Editing a minibinder against ribosomal RNA large subunit methyltransferase H

The target is ribosomal RNA large subunit methyltransferase H from Thermoanaerobaculum.

Target sequence: MRQVKLLYVGARPEAQWEALCQLYRERLQRFLHWQERRLPLAPGRKEDPKGALAREAKAILRELGERERVVALDERGTEWSTEELASFLHVHLPLGPLTFVIGSDLGLHPEVLERAQVRWSLTRLTLPHELARLLVMEQLYRALDLLAGGSYHRAKV

Starting binder sequence: SEEEEDELIMKILFQILTKQFPPTEEATEELQKAKDSGDLQAFLDAAIAYYKAYKELKRRLGQ

All structures and binding outcomes here are computed predictions, not measurements.

1. Problem: What do the binder edits Ile16→Trp in helix 1 and Leu40→Asn and Gln41→Asp in helix 3 do? Solution: Predicted affinity is far lower, so the starting design stays. Ile16 originally rests against target Gln16, Trp17 and Leu20, and Gln41 hydrogen-bonds to target Arg142. Tryptophan may be too bulky, but the variant cannot be placed reliably, leaving the cause uncertain.

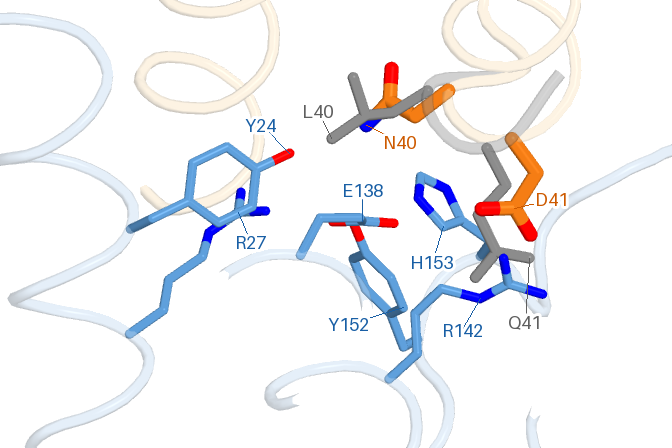
Gln41→Asp and Leu40→Asn are overlaid on the earlier pose near target Arg142 and Tyr152, with old side chains gray, new ones orange and target residues blue. Each close-up shows one of several predicted models, with close polar atoms joined by dashes; the discussion ignores those that don't recur across predictions.

2. Problem: How do Glu5→Leu and Ile9→Met in helix 1 fare with Phe21→Tyr in the following loop? Solution: The calculation disfavors them, and they are dropped. Met9 and Tyr21 keep their predecessors' contacts, but Leu5 gives up a salt bridge to target Arg27. That loss may matter, although binder Glu2 now forms such a bridge.

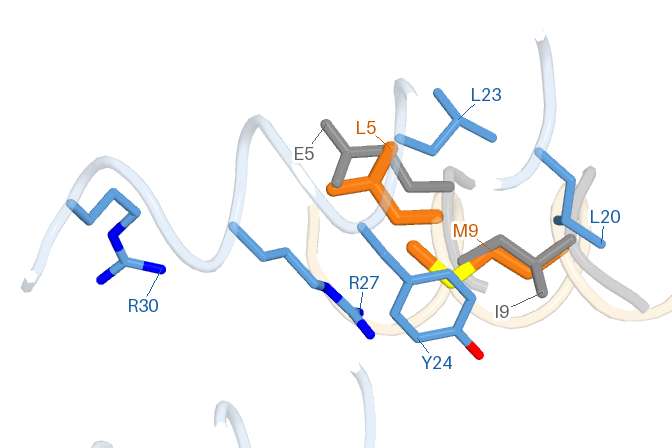
Ile9→Met and Glu5→Leu appear with target Leu20, Leu23, Tyr24 and Arg27.

3. Problem: What follows from Leu44→Met and Lys52→Met in helix 3? Solution: The variant is predicted to bind more weakly and is set aside. Met44 keeps target Leu135 and Glu138 and adds Tyr24 and Leu134, while Met52 settles against target Leu125. These broader contacts do not explain the result.

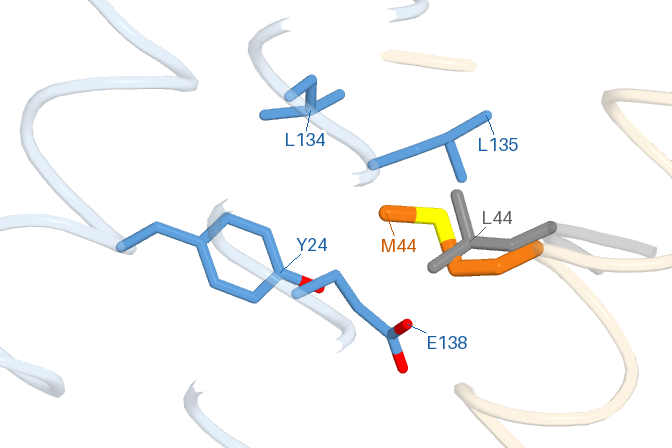
Leu44→Met is shown among target Tyr24, Leu134, Leu135 and Glu138.

4. Problem: What about Leu13→Met in helix 1 with Gln41→Phe? Solution: This step is predicted to destabilize the complex and is not kept. Met13 loses touch with target Trp17, and Phe41 reaches target His153 but cannot hydrogen-bond to Arg142. Either loss could be responsible.

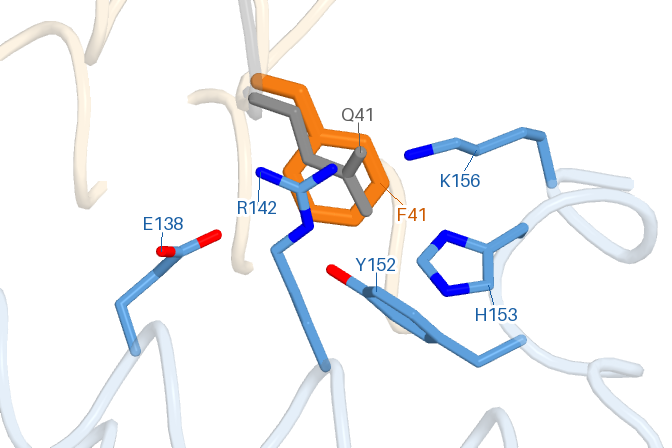
Gln41→Phe appears beside target Arg142, Tyr152 and His153.

5. Problem: How does the binder respond to Ile48→Val and Tyr51→Ala in helix 3? Solution: It is expected to be a much weaker binder, so both are discarded. Ile48 originally contacts target Leu135, and Tyr51 lies against target Leu127 and Pro128. No dependable pose emerges, but the smaller side chains probably leave this hydrophobic patch poorly covered.

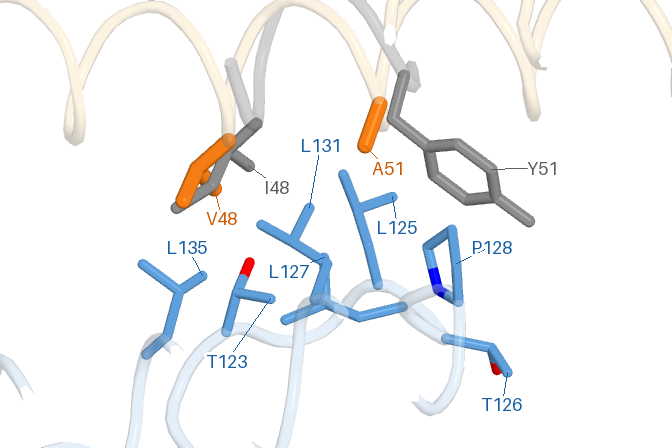
Tyr51→Ala and Ile48→Val are drawn with target Leu127, Pro128 and Leu135.

6. Problem: What does Pro23→Ser do in the loop after helix 1? Solution: Predicted affinity is essentially unchanged, and the starting design remains. Neither residue makes lasting contact with the target, which probably explains the tolerance.

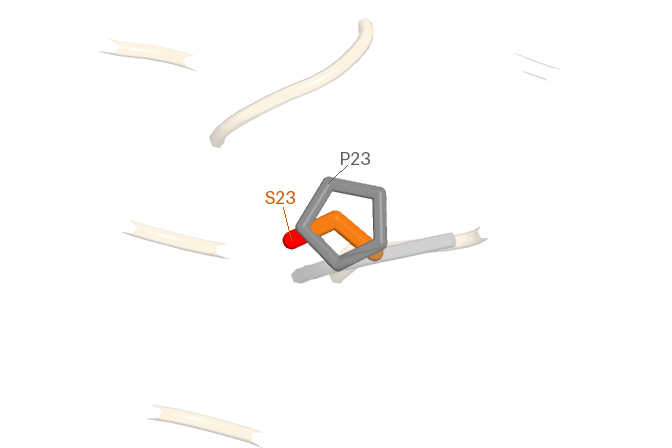
Pro23→Ser is shown with no target residue close enough to draw.

7. Problem: How do Leu40→Phe and Gln41→Leu fare together? Solution: They are strongly disfavored by the calculation and dropped. Phe40 meets target Glu138, while Leu41 touches target Arg142 without glutamine's hydrogen bond. Binder Leu8 also leaves target Leu23, so the pair may shift how the binder sits.

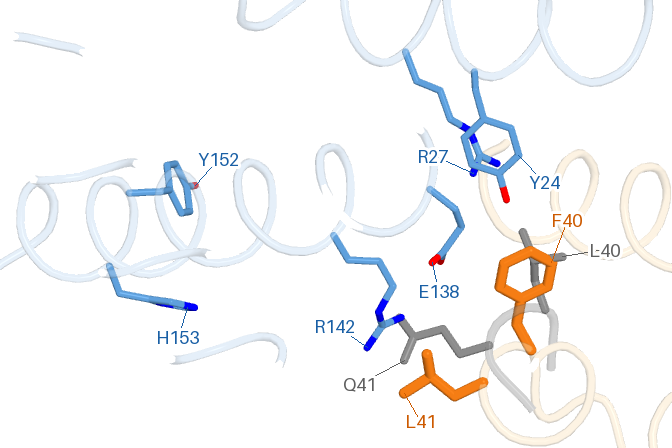
Gln41→Leu and Leu40→Phe appear near target Glu138, Arg142 and Tyr152.

8. Problem: What comes of Asp6→Ile and Ile16→Thr in helix 1? Solution: Predicted affinity is lower, and neither is kept. Position 6 trades its salt bridge with target Arg27 for contact with Tyr152 and Val157. Thr16 loses target Leu20, and binder Glu2 loses hydrogen bonds to target Arg27 and Tyr141. The new packing apparently fails to compensate.

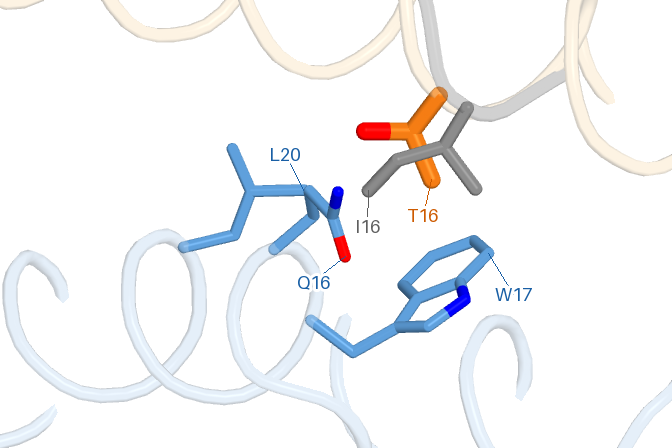
Ile16→Thr is drawn beside target Gln16, Trp17 and Leu20.

9. Problem: What does Leu40→Ile do alone? Solution: The variant is predicted to bind more tightly and becomes the best design so far. Leucine only grazes the target, whereas isoleucine nestles against target Tyr152. Branching closer to the backbone may suit this spot, and the gain comes despite binder Glu5 approaching the like-charged target Glu26.

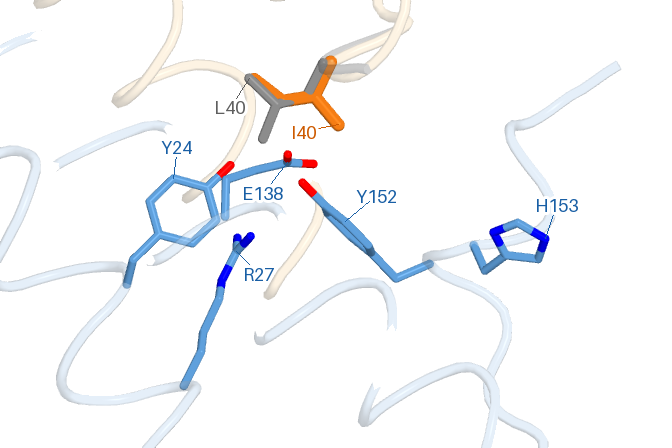
Leu40→Ile appears with target Tyr24, Arg27, Glu138 and Tyr152.

10. Problem: What about Gln20→Arg at the end of helix 1 with Glu25→Lys in helix 2? Solution: The calculation favors the pair, and both carry forward. Gln20's hydrogen bonds to target Glu14 and Trp17 give way to salt bridges with Glu14 and Glu130. Charge pairing is a plausible reason, but Lys25 may contribute even without a lasting target contact.

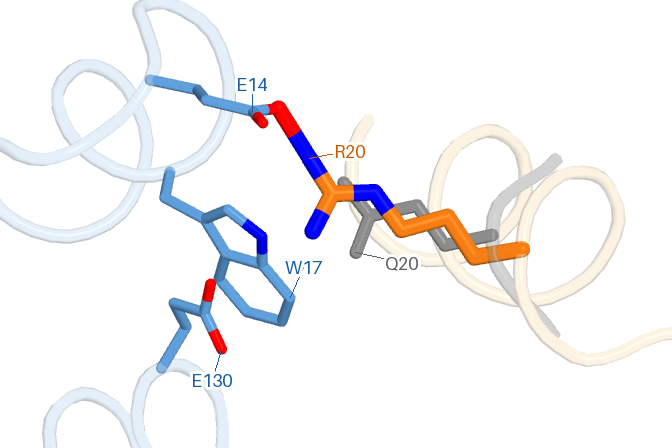
Gln20→Arg is shown with target Glu14, Trp17 and Glu130.

11. Problem: How does Ile12→Arg in helix 1 compare with the best design so far? Solution: Predicted affinity is about the same, and the edit is not adopted at this step. Arg12 loses target Gln16 but still touches Leu20, perhaps because its hydrocarbon stem can stand in for isoleucine.

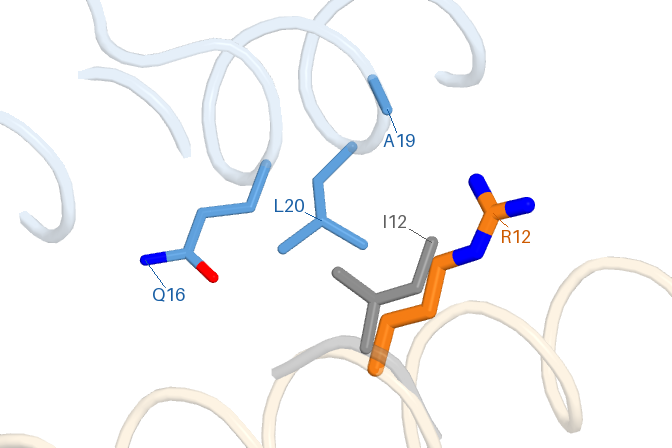
Ile12→Arg appears near target Gln16, Ala19 and Leu20.

12. Problem: What follows from Asp39→Phe, in the loop before helix 3, with Gln41→Phe? Solution: A weaker binder is expected, so both are dropped. Phe39 leans on target Lys156, and Phe41 reaches target His153 and Arg154 but forfeits glutamine's hydrogen bond to the Tyr152 backbone. As in step 4, aromatic contact may be a poor substitute for a polar bond.

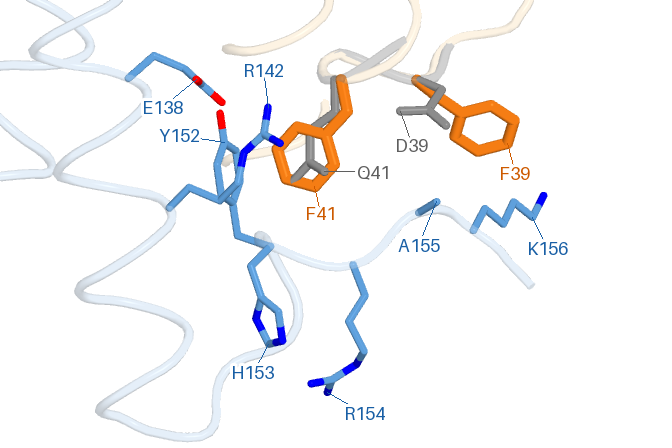
Gln41→Phe and Asp39→Phe are drawn with target Arg142, Tyr152, His153 and Lys156.

13. Problem: What does Glu2→Lys do at the start of helix 1? Solution: The variant is predicted to bind far more weakly, so Glu2 stays. Hydrogen bonds to target Arg27 and Tyr141 survive, but the salt bridges to Arg27 and Arg30 vanish. These arginines probably repel the positive lysine.

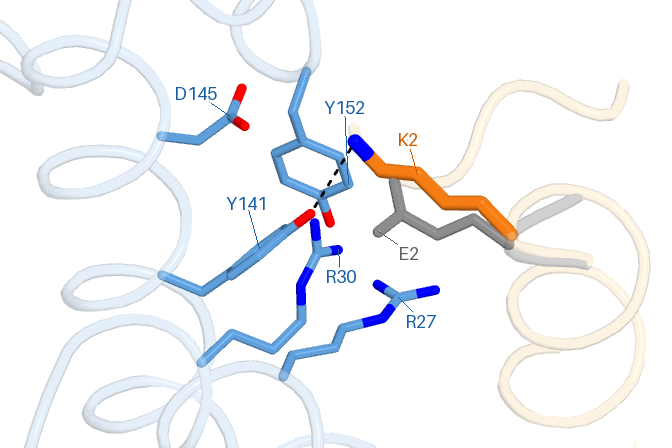
Glu2→Lys is shown beside target Arg27, Arg30 and Tyr141.

14. Problem: How do Ile12→Arg, Arg20→Gln and Pro23→Ser fare together? Solution: They are predicted to stabilize the complex, and all carry forward. Gln20 exchanges arginine's salt bridges for hydrogen bonds to target Glu14 and Trp17 and rests against Trp17. Arg12 keeps target Leu20, binder Ile16 regains it, and Ser23 has no lasting contact. Arg12 and Ser23 each make little difference alone, so the benefit may come from Gln20 or from the combination. The salt bridges of step 10 appear dispensable.

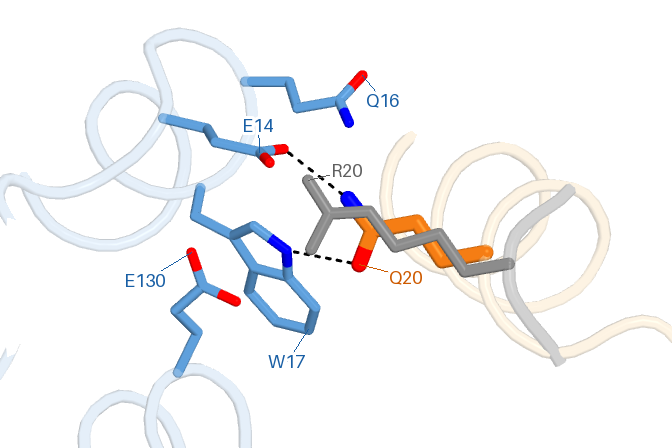
Arg20→Gln appears with target Glu14, Trp17 and Glu130.

15. Problem: What comes of Leu13→Phe with Phe21→Tyr? Solution: Predicted affinity is much lower, and the pair is discarded. Leu13 normally sits among target Trp17, Leu20 and Leu134, with Phe21 against target Pro128. A ring at position 13 may crowd its pocket, but the variant has no trustworthy pose, and Tyr21 also features in the disfavored step 2.

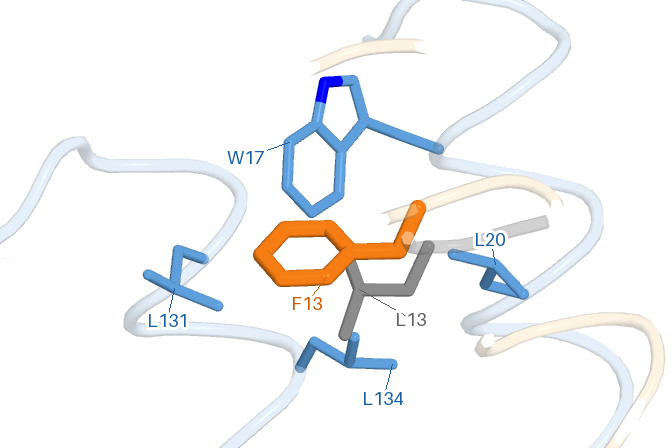
Leu13→Phe is overlaid on the earlier pose among target Trp17, Leu20 and Leu134.

16. Problem: What does Glu2→Asp do? Solution: The calculation has no clear preference, so Glu2 remains. The shorter acid loses the salt bridge to target Arg27 but still pairs with Arg30 and hydrogen-bonds to Tyr141, which seems sufficient.

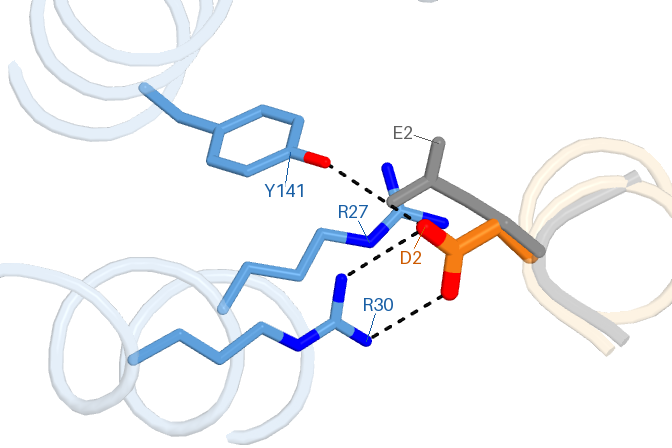
Glu2→Asp is drawn near target Arg27, Arg30 and Tyr141.

17. Problem: What if Glu2→Asp comes with Glu5→Trp and Leu13→Val? Solution: This step is predicted to destabilize the complex greatly and is not kept. The variant cannot be positioned with confidence. Since Asp2 is tolerated alone, the likelier causes are removing Glu5's salt bridge to target Arg27 or underfilling the hydrophobic pocket that holds Leu13.

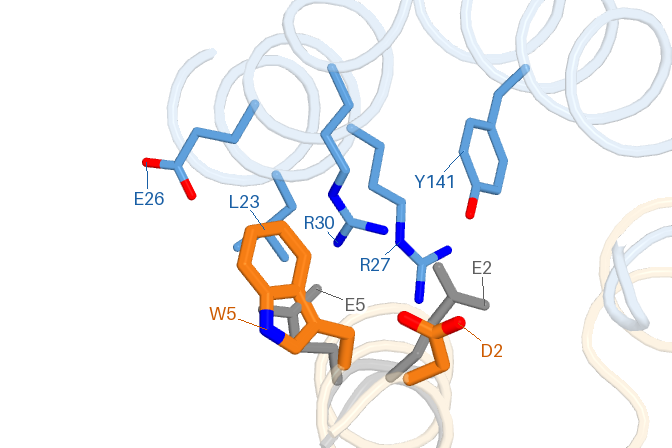
Glu2→Asp and Glu5→Trp appear with target Glu26, Arg27 and Arg30.

18. Problem: How do Glu2→Leu, Ile9→Val and Leu17→Met in helix 1 fare? Solution: Predicted affinity barely moves, and the best design so far stands. Leu2 touches target Arg27 without glutamate's polar bonds, Val9 loses target Leu23, and Met17 gains target Leu131. Gains may offset losses, or position 2 may simply tolerate a neutral residue better than a positive one.

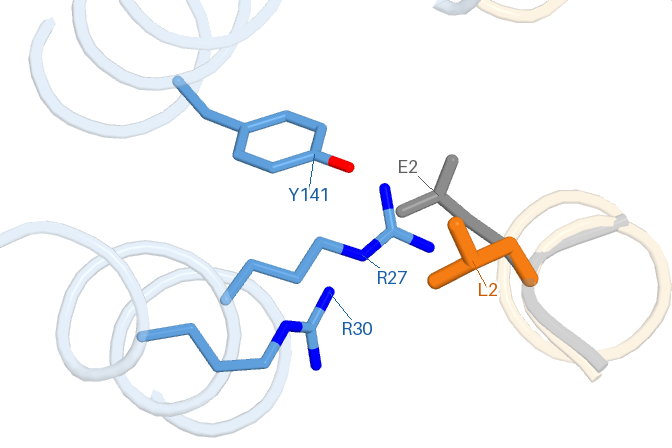
Glu2→Leu is shown with target Arg27, Arg30 and Tyr141.

The overall best design comes from step 14 and is predicted to bind far more tightly than the start. It carries Ile12→Arg, Pro23→Ser, Glu25→Lys and Leu40→Ile.

Final binder sequence: SEEEEDELIMKRLFQILTKQFPSTKEATEELQKAKDSGDIQAFLDAAIAYYKAYKELKRRLGQ

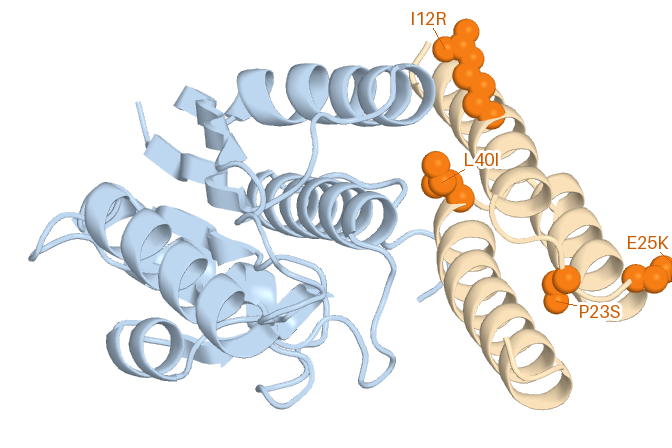
The final complex shows the target in pale blue and the binder in pale orange, with side chains that differ from the start as orange spheres.

Against this target, the predictions favor a hydrophobic face with polar edges. In binder helix 1, aliphatic Ile9, Leu13 and Ile16 cover the patch around target Trp17, Leu20 and Tyr24. In helix 3, Leu44 and Ile48 meet target Leu135, while the binder's aromatic Tyr51 and loop residue Phe21 lie against target Pro128. Isoleucine is favored over leucine at binder position 40, the only gain traced to a single edit.

At the edges, the predictions favor acids at binder positions 2, 5 and 6, facing target Arg27 and Arg30, although position 2 has some latitude. Glutamine suits position 20, near target Glu14 and Trp17, and position 41, near target Arg142. The clearest thing to avoid is a positive charge at position 2. Combined edits also argue, less directly, against replacing Leu13 or Gln41, shrinking Ile48 and Tyr51, or giving up the acids at positions 5 and 6 for hydrophobic side chains.